The binder covers a largely hydrophobic stretch of the target's N-terminal helix, the end of a second helix with the loop that follows it, and another loop further along the chain. The target is a membrane protein from Streptomyces finlayi, possibly a single domain of it, and the binder is a 120-residue nanobody. All structures and binding effects described here come from prediction, not measurement.

Target sequence: MPVVLTVFITALQAALWGYARNLAQSAAREGVTAGRMYGAGPGAGAAQARSVLKRRAGTNLTGHAVSTAGSSPNLIRITVTGRAQSLVPGIPDWPVTAQASGEVERWTVPQ

Starting nanobody: QVQLQESGGGLVQAGGSLRLSCAASGSGSLPLLMGWYRQAPGKEREQVAGISILGATKYADSVKGRFTISRDNDTVYLQMNSLKPEDTAVYYCAAVALLLTPSLELQQYWGQGTQVTVSS

Predicted complex (target, then binder):
Amino acid sequence: MPVVLTVFITALQAALWGYARNLAQSAAREGVTAGRMYGAGPGAGAAQARSVLKRRAGTNLTGHAVSTAGSSPNLIRITVTGRAQSLVPGIPDWPVTAQASGEVERWTVPQ
Amino acid sequence: QVQLQESGGGLVQAGGSLRLSCAASGSGSLPLLMGWYRQAPGKEREQVAGISILGATKYADSVKGRFTISRDNDTVYLQMNSLKPEDTAVYYCAAVALLLTPSLELQQYWGQGTQVTVSS
């Protein structure tokens, strides 16, 4: 029975990790969408990602942070990190990292 | 669907105590994580404390030693001692629950919030 219980708890923990990672990925993607708009930039992207995390992060993704490292004038890259809470006392929280990138949109006004 | 009902908020003098409770209701769900968040005016919402279905606890550094989270099945409690004016905020109960449906989905739920005010 201890083996079966261990497998079951591990599966639940993996599901919680996956749920937290999906949230982080969603925030990174929304950050890229915002940051790639003409005139917006990586800072606006990070702000949108943080807004998503404030609205939707709960006990499932903690200690979250947003980074724009790897961005350039033509590329928006948003990395979201955090931790998925451990179900088991004495076991540390599980790290979560998600990243998205996209090229900066260019709008040409006909002259 | 999971519904969270908070109670126990109110006005208290600095150094006093309050006990918050939050009952999770709704058929067909298993709350794996439950906890408390708070948001003061003009500030970001922050985690205060969390507890897993197996009893793993987590606290914000600002409340360690003063607040104690506990759980009895689907009801979570937050004992708040040695309250300070900086603890004034709306306190939200939150949960991550496994829906016991054929799809076995995880979903996050929030309570409506309860006001805690600590006067000096």

Numbering is sequential along each chain rather than by an antibody scheme. Every substitution is in the binder, and each round is built on and compared with the parent, the best design so far.

Round 1 combines G55→K in CDR2, where glycine grazes target L87 and P89, with V96→A in CDR3, where valine packs against target Y19 and N60. The predicted effect is neutral, and the parent stays. K55 only brushes target P89, while A96 trades the packing for a backbone hydrogen bond to target T59, which may offset the loss.

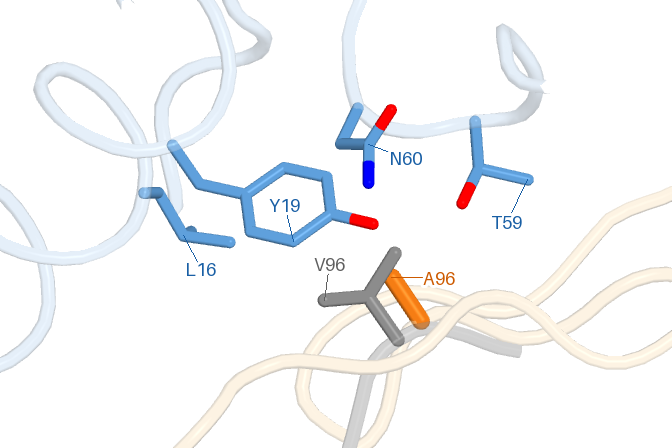
V96→A with target L16, Y19, T59 and N60; close-ups show old side chains in gray, new ones in orange and target residues in blue. Dashes in these pictures mark polar contacts in a single prediction; the discussion ignores those that don't recur across predictions.

Round 2 makes M34→K in CDR1 and I53→L in CDR2, residues that lightly touch target T59 and L87, respectively. The variant outperforms the parent in silico and replaces it. K34 has no steady target contact, and L53 grazes target L12 as well as L87. Such slight changes in contact do not explain the gain.

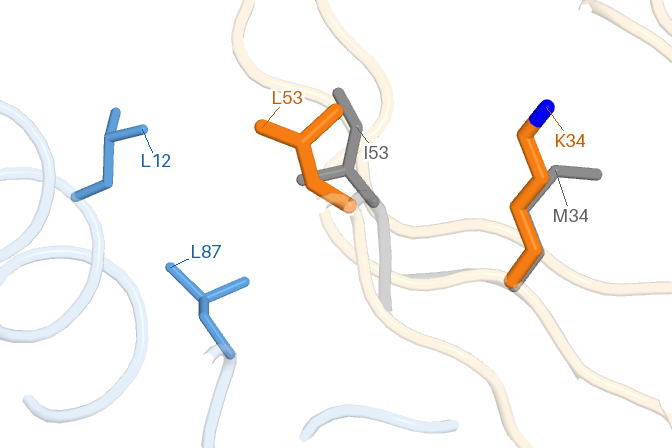
I53→L and M34→K with target L12 and L87.

In round 3, G55→D accompanies L98→I, at a CDR3 leucine that just reaches target L12. The predicted effect is strongly negative, and no reliable complex emerges. A negative charge near the nonpolar target L87 and P89 could be responsible, as could altered branching in CDR3. The parent is kept.

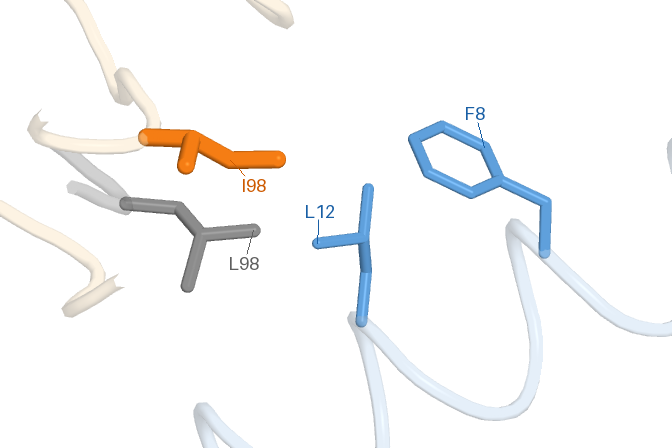
L98→I with target F8 and L12.

Round 4 introduces L32→V, L33→A, G50→A and L54→Y. In CDR1, L32 rests on target L12 and L16, and L33 on target L16, T59 and Q85. In CDR2, G50 skims target Q85, while L54 lies against target I9, L87 and V88. The variant underperforms badly in silico and is dropped, with its placement uncertain. Shortening two leucines and enlarging a third plausibly spoils the hydrophobic fit.

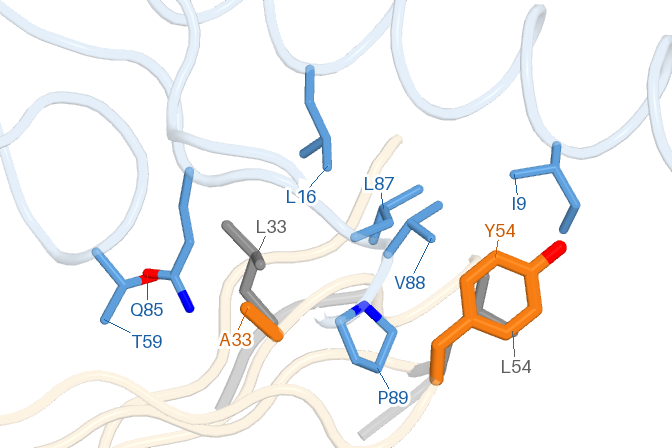
L54→Y and L33→A, laid onto the parent's pose, with target I9, L16, T59, Q85, L87, V88 and P89.

Round 5 changes the same CDR1 leucines, L32→M and L33→F, along with S52→T and L98→F. S52 in CDR2 packs against target L87 and hydrogen-bonds to its backbone, while L98 grazes target L12. The predicted effect is negative, so the parent stands. M32 adds target L87, T52 keeps the serine's contacts, and F98 spreads over target L12, A15, L16 and Y19. However, F33 loses target L16, and framework Y37 loses its hydrogen bonds to the backbone of target G58 and T59. The extra bulk may gain helix contact at the expense of that loop.

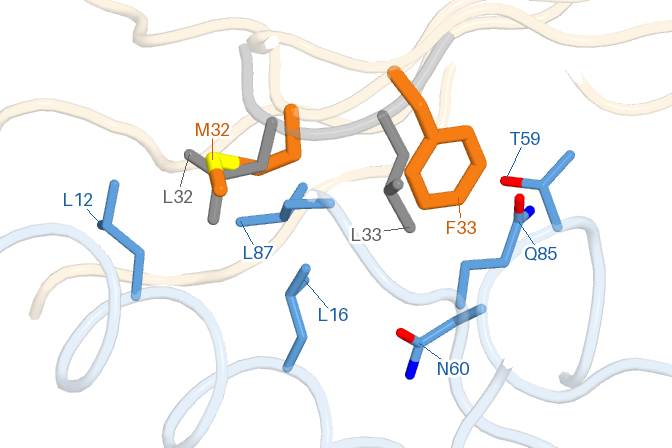
L33→F and L32→M with target L12, L16, T59, N60, Q85 and L87.

Round 6 pairs L33→F with G50→L, at two residues that both meet target Q85. The variant falls far below the parent in silico, lacks a dependable pose and is discarded. Two larger hydrophobic side chains may crowd the same polar patch.

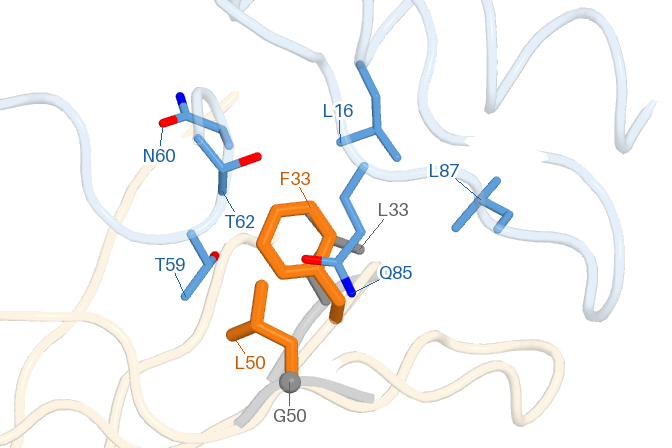
L33→F and G50→L, laid onto the parent's pose, with target L16, T59, N60, T62, Q85 and L87.

Round 7 applies L32→W, L33→R, L54→M and A56→N. The three leucines cover the target's first helix and nearby loops, and A56 in CDR2 sits against target P89. A large negative effect is predicted, the binding mode is unresolved, and nothing carries forward. A bulky ring, a charge and an amide all arrive on mostly nonpolar surface, so there are several possible causes.

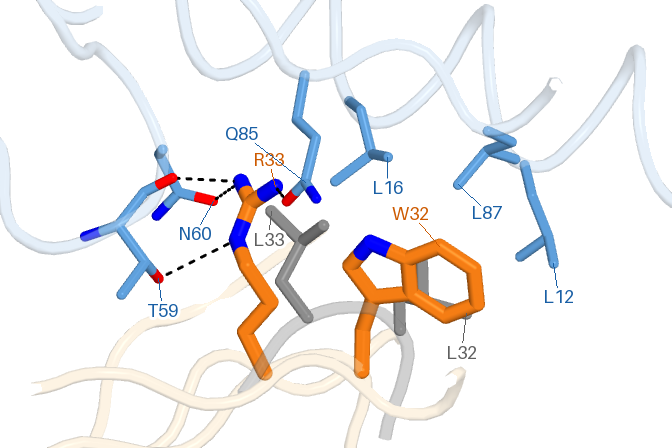
L33→R and L32→W with target L12, L16, T59, N60, Q85 and L87.

Round 8 tests L32→I, on target L12 and L16, together with A56→E, on target P89. This pair heavily underperforms in silico and cannot be placed with confidence, leaving the parent unchanged. Glutamate gains no charge partner from a proline, and isoleucine may fit the helix differently from leucine.

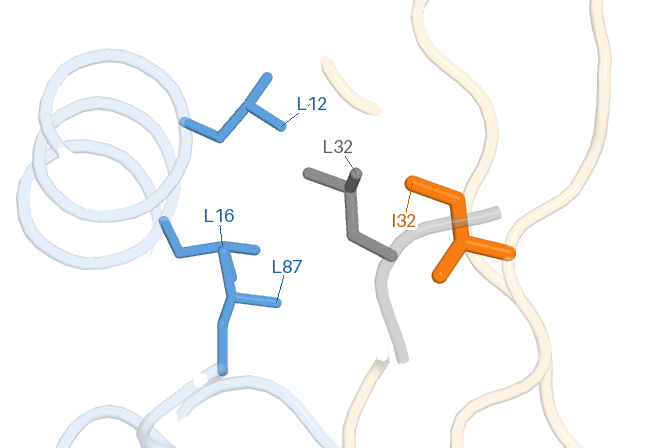
L32→I, laid onto the parent's pose, with target L12, L16 and L87.

Round 9 makes L32→G and L106→K. Both leucines pack against target L16, with CDR3's L106 also covering target A15 and Y19. The predicted effect is sharply negative, no trustworthy pose is found, and the variant is set aside. Removing one side chain and charging the other probably strips the helix of much of its hydrophobic cover.

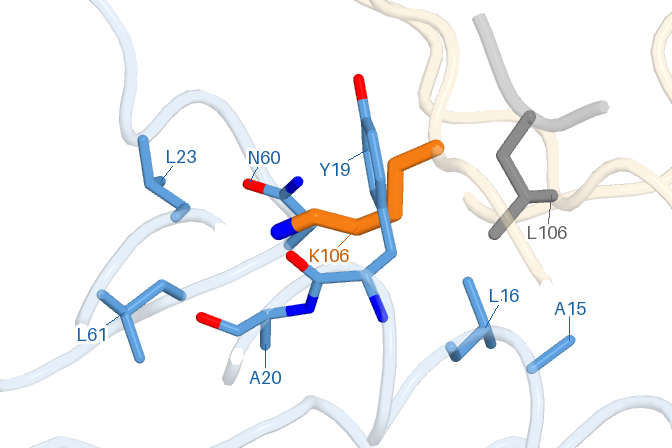
L106→K, laid onto the parent's pose, with target A15, L16, Y19, A20, L23, N60 and L61.

In round 10, S52→G alters the residue hydrogen-bonded to target L87, and L98→N the one skimming target L12. The parent outperforms this variant by a wide margin in silico and stays. The new complex is uncertain, but glycine has no hydroxyl to offer the target backbone, and asparagine is a poor chemical match for leucine.

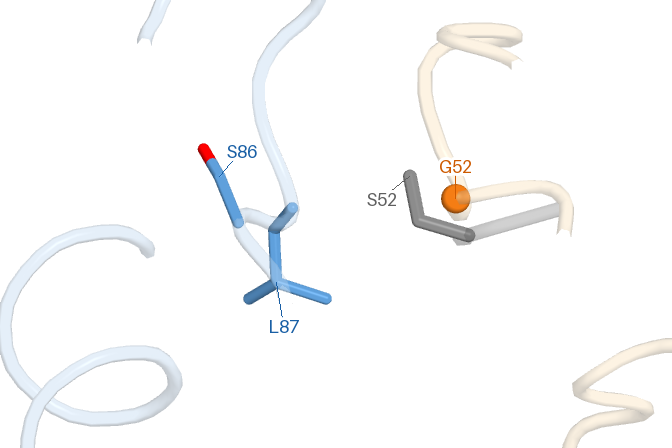
S52→G, laid onto the parent's pose, with target S86 and L87.

Round 11 concentrates on CDR2 with S52→Y, L53→R, G55→M and A56→V. S52 and A56 pack against target L87 and P89, respectively, while the other two touch the target only lightly. The predicted effect is strongly negative, with no convincing pose, and the set is rejected. Every side chain grows, probably beyond what this close approach to the target loop allows.

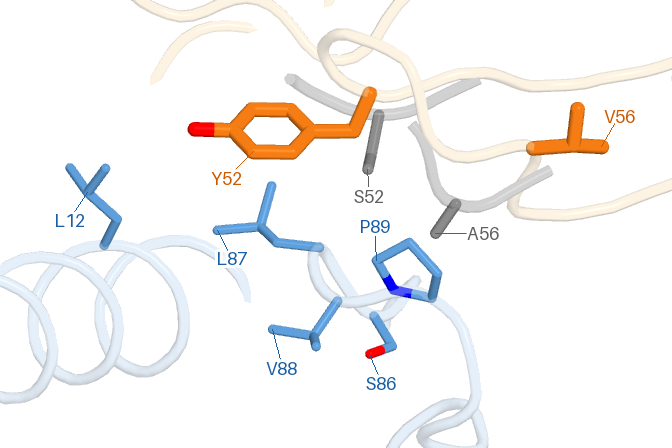
S52→Y and A56→V, laid onto the parent's pose, with target L12, S86, L87, V88 and P89.

Round 12 replaces two glycines, G50→N near target Q85 and G55→H near target L87 and P89. In silico the variant is level with the parent, which is retained. N50 packs against target T59 and hydrogen-bonds to target Q85, while H55 only grazes target P89. An amide appears compatible with this polar patch, although its new contacts bring no net gain here.

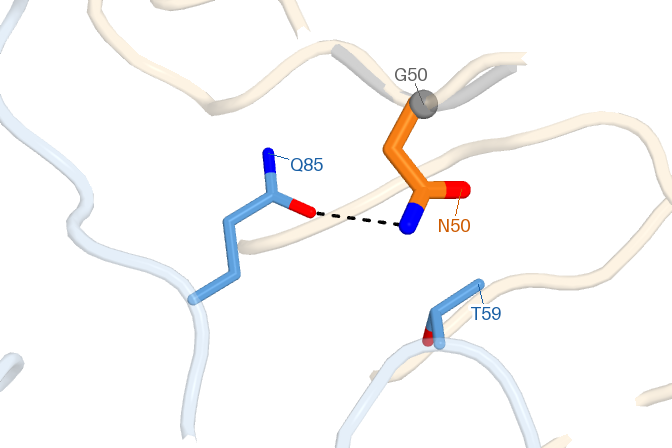
G50→N with target T59 and Q85.

Round 13 brings together L32→V, G35→F, A56→G and V96→T. In the parent, L32 contacts target L12 and L16, G35 in CDR1 brushes target T59, A56 meets target P89, and V96 meets target Y19. Essentially no effect is predicted, and the parent remains. V32 loses target L16, G56 barely reaches target P89, and binder Y37 loses contacts with target G58 and T59. In possible compensation, F35 packs against target T59 and Q85, and T96 hydrogen-bonds to target T59. Since L32→V is tolerated here, it is unlikely to explain round 4 alone.

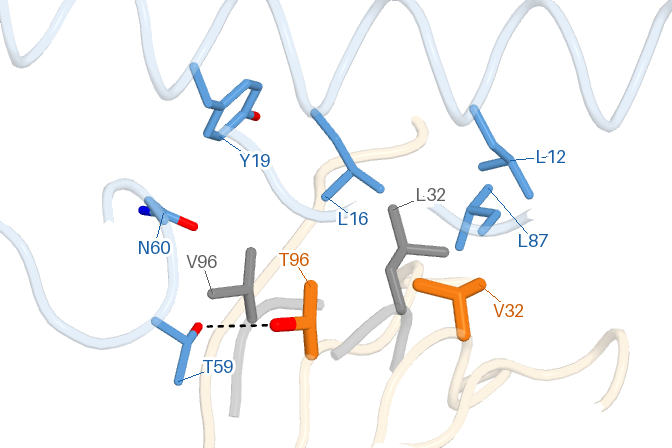
V96→T and L32→V with target L12, L16, Y19, T59, N60 and L87.

Round 14 comprises P31→A, the reversion K34→M, S103→H and Q108→N. The first three residues have no steady target contact, and Q108 in CDR3 only skims target Y19 and R56 through N60 in this parent. The predicted effect is positive, and the variant becomes the parent. N108 packs against target Y19 and N60, hydrogen-bonds through its own backbone to Y19, and bonds to the backbone of target R56. Binder V96 gains target T59 and N60, M34 grazes target T59, and A31 and H103 remain without steady contact. The shorter amide may seat CDR3 better, though its contribution is not isolated.

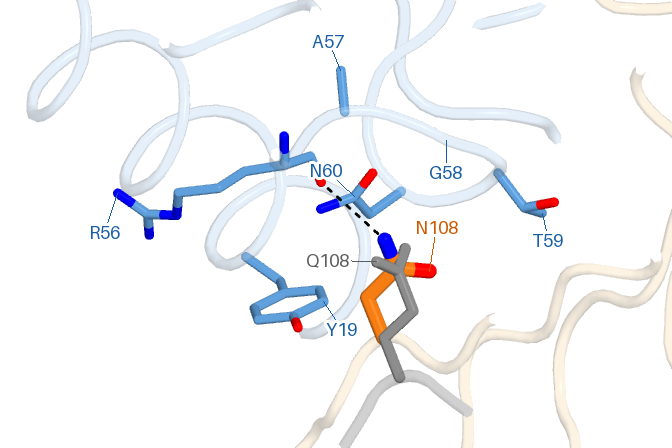
Q108→N with target Y19, R56, A57, G58, T59 and N60.

Round 15 makes two CDR3 substitutions, A94→T, which lies at the fringe of target T59, and L100→F, which has no steady contact. The variant outperforms the parent in silico, and both are carried forward. T94 still only grazes target T59 and F100 makes no lasting contact, so the contacts leave the improvement unexplained.

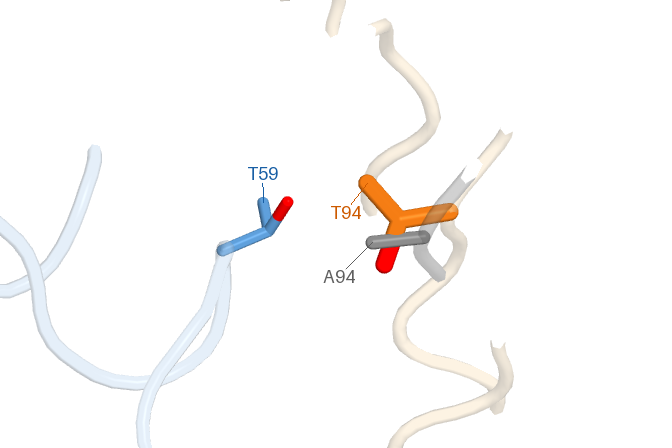
A94→T with target T59.

Round 16 couples G55→T, beside target L87 and P89, with N108→L, where asparagine packs against target N60 and makes a backbone hydrogen bond to target Y19. The predicted effect is strongly negative, and the parent holds. T55 brushes target P89, and L108 packs against target R56 in place of the earlier contacts. Binder L106 loses target L16, V96 loses target T59, and framework R45 loses its bond to the backbone of target K54. Leucine may unsettle CDR3 at a junction better served by an amide.

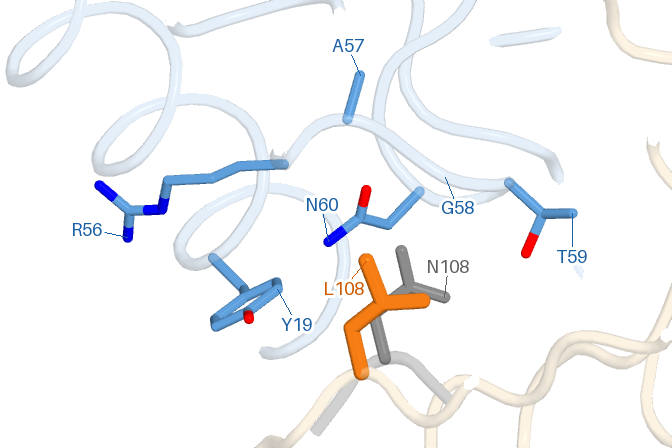
N108→L with target Y19, R56, A57, G58, T59 and N60.

Round 17 introduces K58→N and V96→S. K58 in CDR2 packs against target Q85 and forms a salt bridge with target D93, while V96 contacts target Y19, T59 and N60. The variant greatly underperforms in silico and is not kept. N58 hydrogen-bonds to target Q85, and S96 to target T59 and N60, but the salt bridge disappears, as does binder N108's backbone bond to target Y19. Because alanine and threonine were tolerated at position 96, the lost charge pair is the likelier cause, though this is not tested alone.

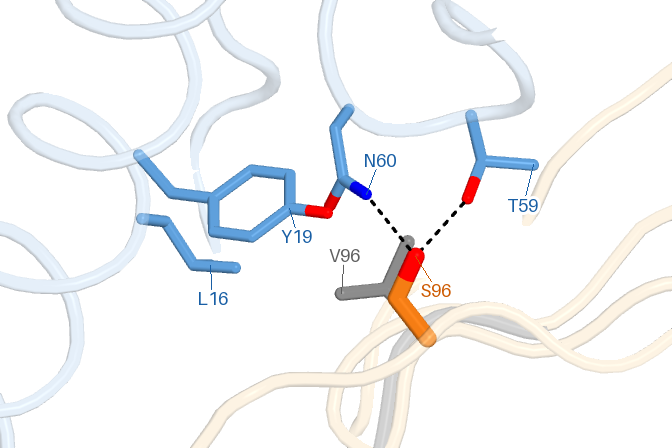
V96→S with target L16, Y19, T59 and N60.

Round 18 makes S52→T, at the hydrogen bond to target L87, and L54→A, where leucine packs against target I9 and L87. The prediction is a large negative effect, so the parent is retained. T52 preserves the bond and adds target Q85, whereas A54 loses target I9 and merely grazes target L87, V88 and P89. Losing the hydrophobic bridge between helix and loop is a plausible cause, although threonine also featured in the setback of round 5.

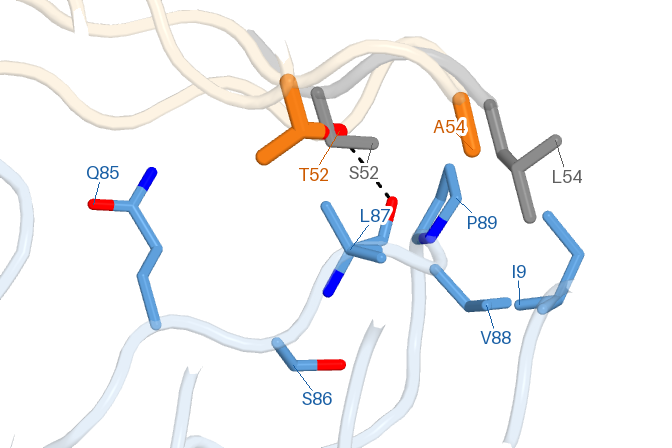
S52→T and L54→A with target I9, Q85, S86, L87, V88 and P89.

Round 19 combines L33→F, at the leucine contacting target L16, T59 and Q85, with N108→D, beside target Y19 and N60. The variant underperforms severely in silico and is dropped. F33 leaves target T59 and adds target S86 and L87, while D108 hydrogen-bonds to target Y19 and N60. The contacts alone do not account for the decline. Partly burying a charge may be costly, and phenylalanine at 33 accompanies a loss each time it appears.

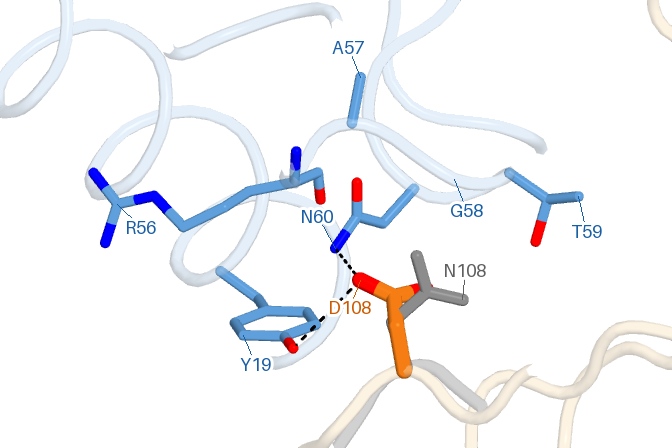
N108→D with target Y19, R56, A57, G58, T59 and N60.

The best design is the product of round 15, differing from the start by P31→A, I53→L, A94→T, L100→F, S103→H and Q108→N. It far outperforms the starting nanobody in silico, with a moderately confident predicted interface.

Final nanobody: QVQLQESGGGLVQAGGSLRLSCAASGSGSLALLMGWYRQAPGKEREQVAGISLLGATKYADSVKGRFTISRDNDTVYLQMNSLKPEDTAVYYCTAVALLFTPHLELQNYWGQGTQVTVSS

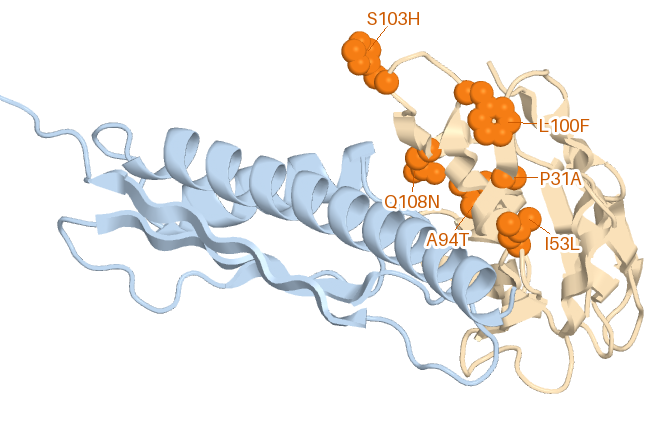
The whole final complex, with the target in pale blue, the binder in pale orange and side chains that differ from the start as orange spheres.

The predictions favor leucine-sized hydrophobic side chains at binder positions 32, 33, 54 and 106, covering target I9, L12, A15, L16, Y19 and L87. Against the target's later loop, they favor a small hydroxyl at binder 52 for the L87 backbone, a small residue at 56 beside P89, and lysine at 58 opposite D93. Where target Y19 meets N60, a neutral amide at binder 108 is preferred, with a compact neighbor such as valine at 96. Framework Y37, R45 and W110 contact target G58 and K54, but their importance is untested.

The changes to avoid, on these predictions, are charges on the hydrophobic patch, replacement of L33, truncation of L54, wholesale enlargement of CDR2, and leucine or aspartate at 108. Extra contacts do not by themselves improve predicted binding, and because substitutions always come in groups, each single-position preference remains an inference.